# Reshaping a minibinder against a DUF6036 domain

The surface covered by this minibinder has three parts: an exposed β-strand, a largely hydrophobic patch where that strand meets nearby helices, and a pair of loops. It belongs to a DUF6036 domain-containing protein from Thermoleophilia.

Target sequence: MTPQAEDPDARRPPDVERIFATLAAHDVDYVVVGGLAVQTHGHMRTTFDIDIYPRPTPDNLGRLADALRALEARALNPGSEEIDISAAMLPRATLWQFDSRDGAIDVLHDAPGAPPYEELRAGALVIQLGGLEIAIAGRDDLISMKRAGARPVDLDDLAVLTEPPPPDN

Starting binder: PPPRRITIPLEFFKLMVAVANVENREEKKEYIKDAKLSEEERRELLRMIKGDRELRREILEIFRELGYEVEEEQ

Backbone model:
């Protein structure tokens, strides 16, 4: 076992304020999904990245590419470390994992269990955060996506998302 | 019916992200210290982590080390 207690590259929480502000400055249409979305529905879970589901139109993906470049993002997908981020590149994987100046960002496309973007957006919870409005995937859509994923962490998220209000039992 | 809209204080949202992602206890303590949480915010944080017994125990210890009163039962 190799200790890494003093690694200067040790992971830090994402700067969500700066990431969301940058996306807003570029007029990116997206919905937050994944662990941060589960957290916003009232259940904290460990998450090292922000998962976003952008509207998959070429103009919006172009604006997202511009925002990711402004964040100095680099794709972490194997073999993609030097790739130029573009509207054409983003749909080529279901999941792009980026590292950025302000933290890790995952970008999803056509993810299993997700409805079409316009339905995802229509079902979203909108939060007001520091002068920004952020769309957070709705509970039913998160449940659908977590069931399709079926990882251990997804099963934990499913349990909390499907829990009824506290009973007087 | 219109979509649900809620307001979340920015600094509390940032703390939730930090607590969820930082494994090092002393770093977590610094985030909590810097947030200068009100009594109401401390209660809300403990409520949100109710399902994670180990994290809840750790946060309670940090609150005590920072001089906050931790007399919650249940």

The binder's strand paired with target V126 and Q128, while its first helix lay across the patch and reached target loop residues P13 and M44. All structures and outcomes here were computed, and no affinity was measured. Each candidate was compared with the parent sequence, meaning the best design up to that point.

## N21S

The N21S swap was expected to leave affinity about the same. In the binder's first helix, N21 had hydrogen-bonded to the backbone of target T47 and F48. The shorter serine lost those bonds but rested against target P13 and F48, while binder M16 gained contact with target Q39. The asparagine's bonds appeared dispensable, and the parent stayed.

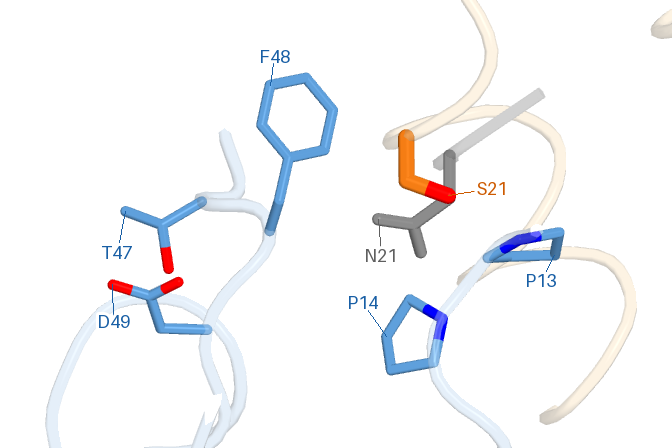
N21S near target P13, T47 and F48, with the old side chain gray, the new one orange and target residues blue. These views use one predicted model apiece and draw its polar contacts as dashes; some don't hold up in repeat predictions, and the text doesn't count them.

## R5H

Predicted affinity hardly moved with R5H, which was not kept. On the binder's strand, histidine preserved arginine's contact with target V126 but gave up its salt bridge to target E133, suggesting that this charge pair was not essential.

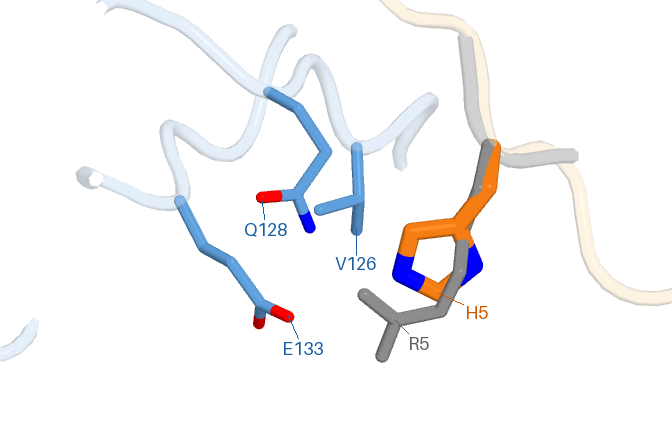
R5H beside target V126, Q128 and E133.

## R5K, L10A and E23K

Together, R5K, L10A and E23K were expected to reduce affinity sharply. The candidate could not be placed reliably on the target and was dropped. Lysine conserved the charge at position 5, and binder loop residue E23 had only grazed target F48. Alanine removed much of a side chain that had lain against target E17 and L129, making L10A a plausible but unproven cause.

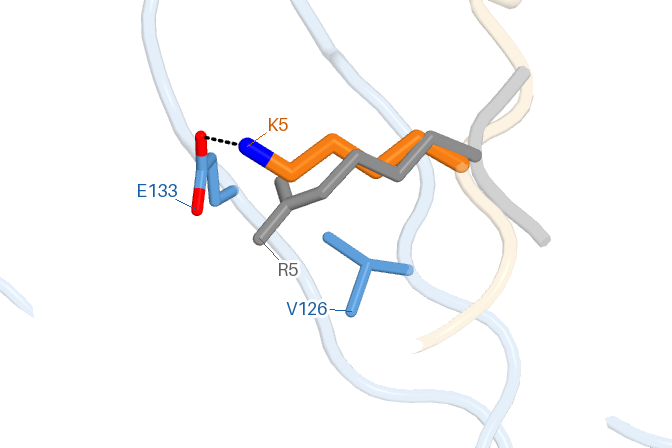
R5K with target V126 and E133.

## I8N, L45W and M48L

A large loss of affinity was predicted for I8N, L45W and M48L, so the parent stood. Binder I8 had nestled against target I127 and L129, greasy neighbours ill-suited to a polar asparagine. L45 and M48, in the binder's third helix, had only brushed the target's M44 loop. With no dependable model of the new complex, these effects could not be separated.

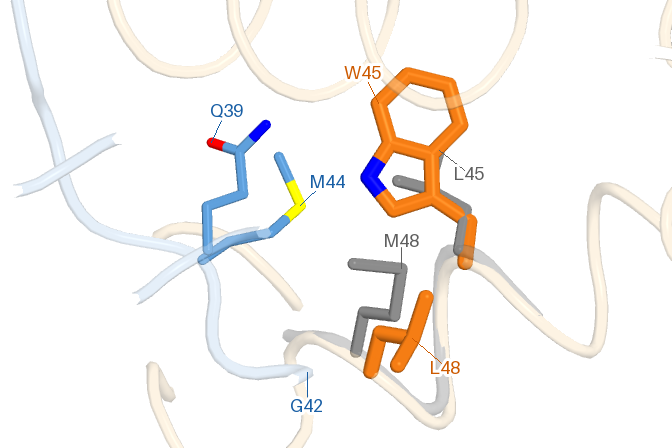
M48L and L45W overlaid on the parent's pose, near target Q39, G42 and M44.

## I6W

I6W was expected to reduce affinity and was set aside. Like isoleucine, tryptophan touched target L125 and I127 and maintained the strand's backbone hydrogen bonds, and it also reached target T40. The added contact brought no benefit, perhaps because a compact, β-branched side chain fits this strand position better.

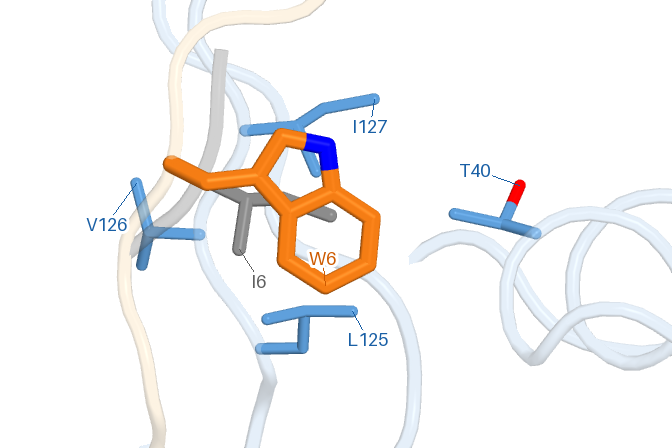
I6W among target T40, L125, V126 and I127.

## R4W

Modelled affinity fell with R4W, leaving the parent in place. Both residues made the same backbone hydrogen bond to target V126, so the contacts do not explain the decline.

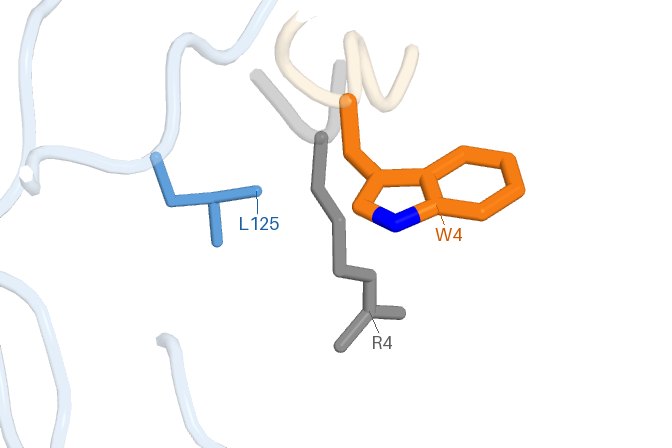
R4W next to target L125.

## L10H

On its own, L10H was expected to reduce affinity greatly, and it was discarded. Leucine, near the start of the binder's first helix, had sat against target E17 and L129, whereas the histidine candidate had no trustworthy bound arrangement. A more polar ring probably could not replace that aliphatic packing, a reading that also fits the earlier candidate carrying L10A.

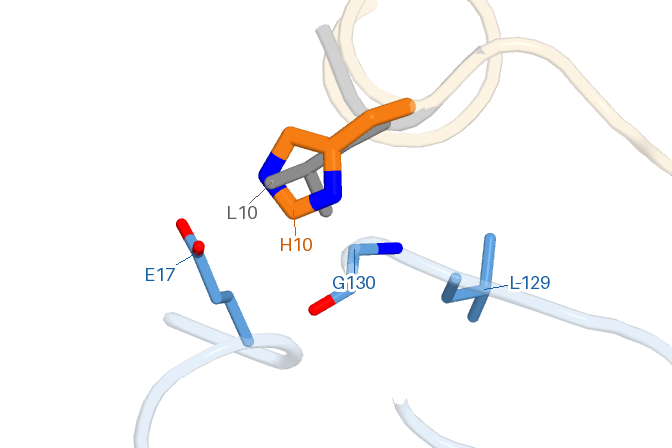
L10H with target E17, L129 and G130.

## L45V

Little change in affinity was predicted for L45V, and it was not adopted. Leucine's light touch on target M44 disappeared with the shorter valine, so it had probably contributed little.

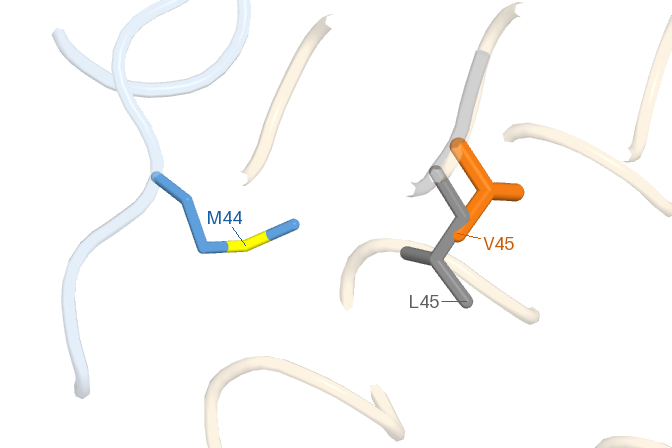
L45V near target M44.

## V17Y, Y31M and M48L

The combination of V17Y, Y31M and M48L was expected to reduce affinity severely. Its placement was uncertain, and the parent was retained. Binder V17 had fitted against target P14 and V16, where tyrosine may have been too bulky. However, Y31M also removed a second-helix ring that lay on target P13, and M48L altered a residue near target M44, so no single swap could be blamed.

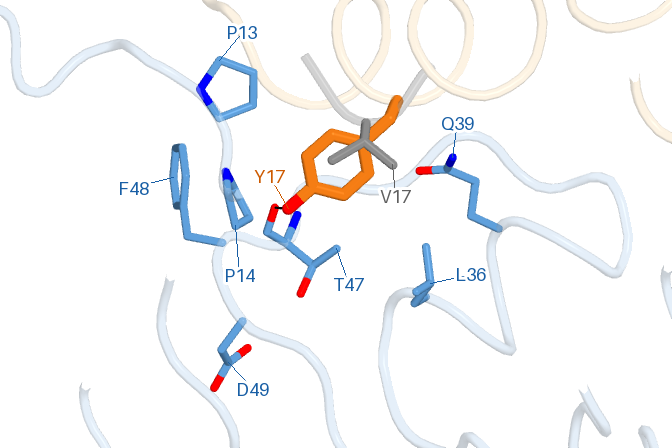
V17Y amid target P13, P14, L36, Q39 and T47.

## R5Y, F13Y and I49S

R5Y, F13Y and I49S were together expected to enhance affinity, and this candidate became the parent sequence. Binder Y5 lay across target V126, Q128 and E133, replacing the salt bridge to E133 with a hydrogen bond. In the first helix, Y13 kept phenylalanine's contacts with target V16, L36, I127 and L129, lost F20, and hydrogen-bonded to T40. Tyrosine plausibly suits a greasy pocket with a polar partner at its rim.

Binder S49 gave up isoleucine's contact with target M44, while binder M48 gained a backbone hydrogen bond to that residue. None of the swaps was tested alone, so the credit belongs to the set.

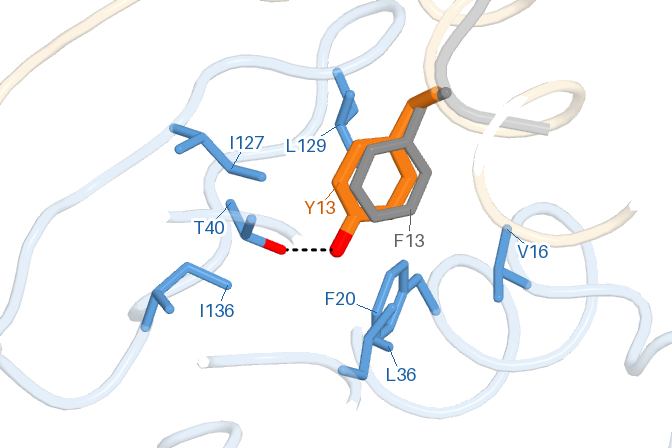
F13Y surrounded by target V16, F20, L36, T40, I127 and L129.

## Y5N, L10K and V17F

Expected affinity dropped steeply with Y5N, L10K and V17F, which were not carried forward. No reliable complex emerged. Asparagine removed the binder's ring over target V126, lysine put a charge beside target L129, and phenylalanine added bulk against target P14 and V16. The latter two echoed earlier losses involving positions 10 and 17, though any of the three could have contributed.

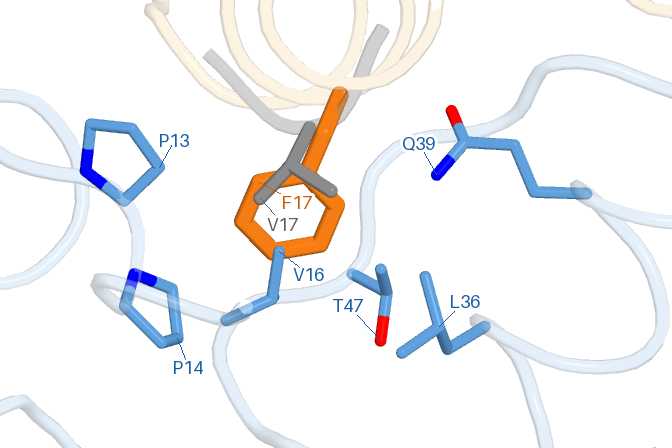
V17F near target P13, P14 and V16.

## K50R

The conservative K50R swap was expected to enhance affinity, making this the new parent. Neither lysine nor arginine, in the binder's third helix, held a consistent contact with the target, and binder M16 stopped packing against target Q39. The contacts leave the gain unexplained.

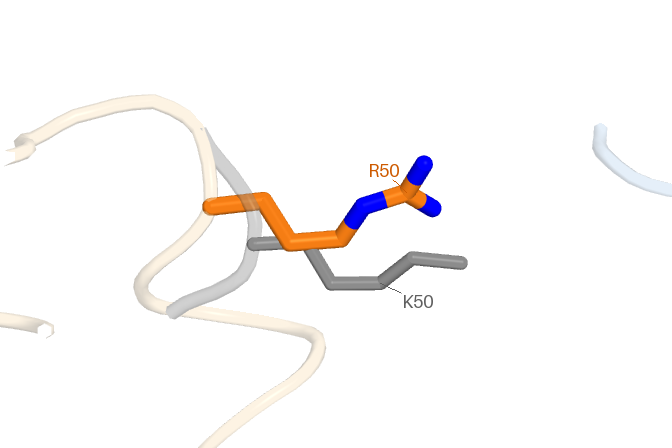
K50R, with no target residue close enough to be drawn.

## M16Q

A gain in affinity was predicted for M16Q, and it joined the parent sequence. In the binder's first helix, methionine's backbone had hydrogen-bonded to target Q39, while glutamine only skimmed Q39 and M44. Elsewhere, binder R50 formed a salt bridge with target E163. The benefit may therefore have been indirect, arising from a small shift in how the binder sat.

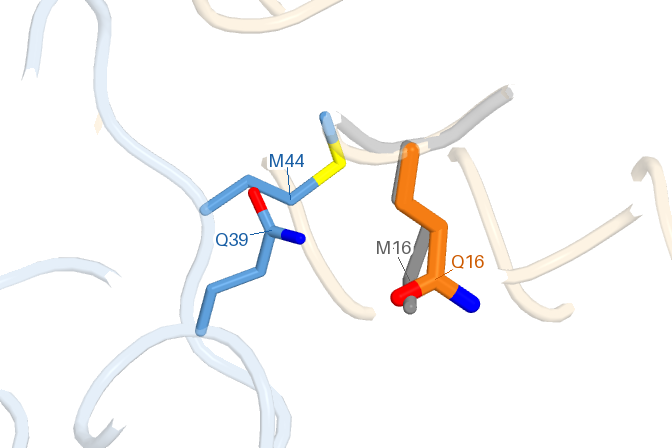
M16Q beside target Q39 and M44.

## P9W

P9W was expected to reduce affinity drastically, so proline stayed. It linked the binder's strand to its first helix and made only glancing contact with target L129. The tryptophan candidate found no convincing position on the target, possibly because proline's rigidity had kept strand and helix aligned.

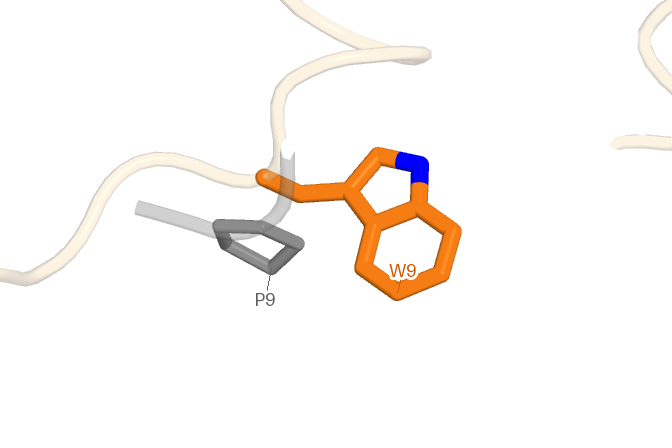
P9W, with no target residue near enough to show.

## Y13W, Q16N and R47A

For Y13W, Q16N and R47A, the prediction was a major loss of affinity, and the parent remained. Tryptophan may have overfilled the pocket where binder Y13 bonded to target T40. Binder Q16 and R47 had made only marginal contacts, the latter with target G42, but without a credible bound model their swaps could not be ruled out.

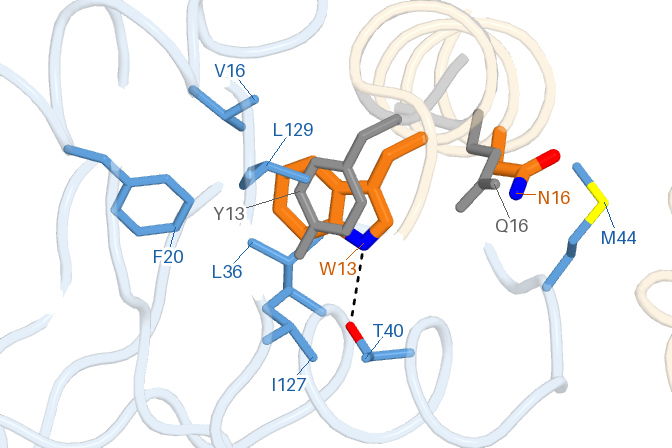
Y13W and Q16N with target V16, L36, T40, M44, I127 and L129.

## The resulting design

The best design carried R5Y, F13Y, M16Q, I49S and K50R. It had a confidently modelled interface and was expected to bind far better than the start.

Final binder: PPPRYITIPLEFYKLQVAVANVENREEKKEYIKDAKLSEEERRELLRMSRGDRELRREILEIFRELGYEVEEEQ

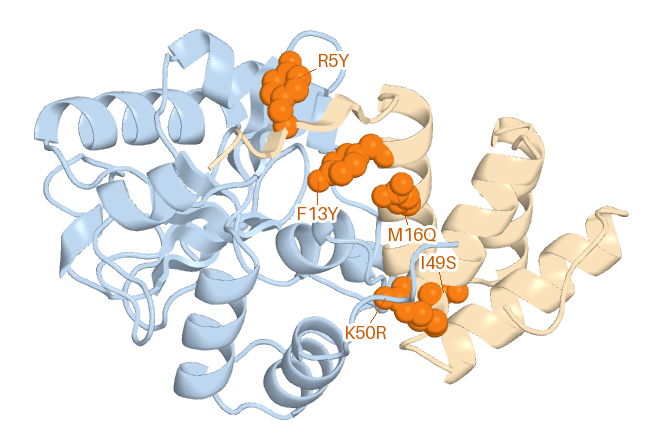
The whole final complex, with the target pale blue, the binder pale orange and side chains that differ from the start as orange spheres.

## What this target wants

The predictions favor a binder strand paired with target V126 and Q128, with isoleucines at binder positions 6 and 8 facing target I127 and proline at 9 leading into the helix. Along that helix, they favor leucine at 10 against target L129, tyrosine at 13 reaching target T40, and a small hydrophobic residue at 17 against target P14 and V16. Tyrosine at 5 suited the surface over target V126, although both tyrosines were supported only as part of a group.

Around the edges, the models preferred glutamine at binder position 16 and arginine at 50, which ultimately paired with target E163. They tolerated smaller residues at 21 and 45.

The clearest swaps to avoid are tryptophan at binder positions 4, 6 or 9 and histidine at 10. Evidence from combined swaps also cautions against other replacements of L10, asparagine at 8, aromatic rings at 17 and tryptophan at 13.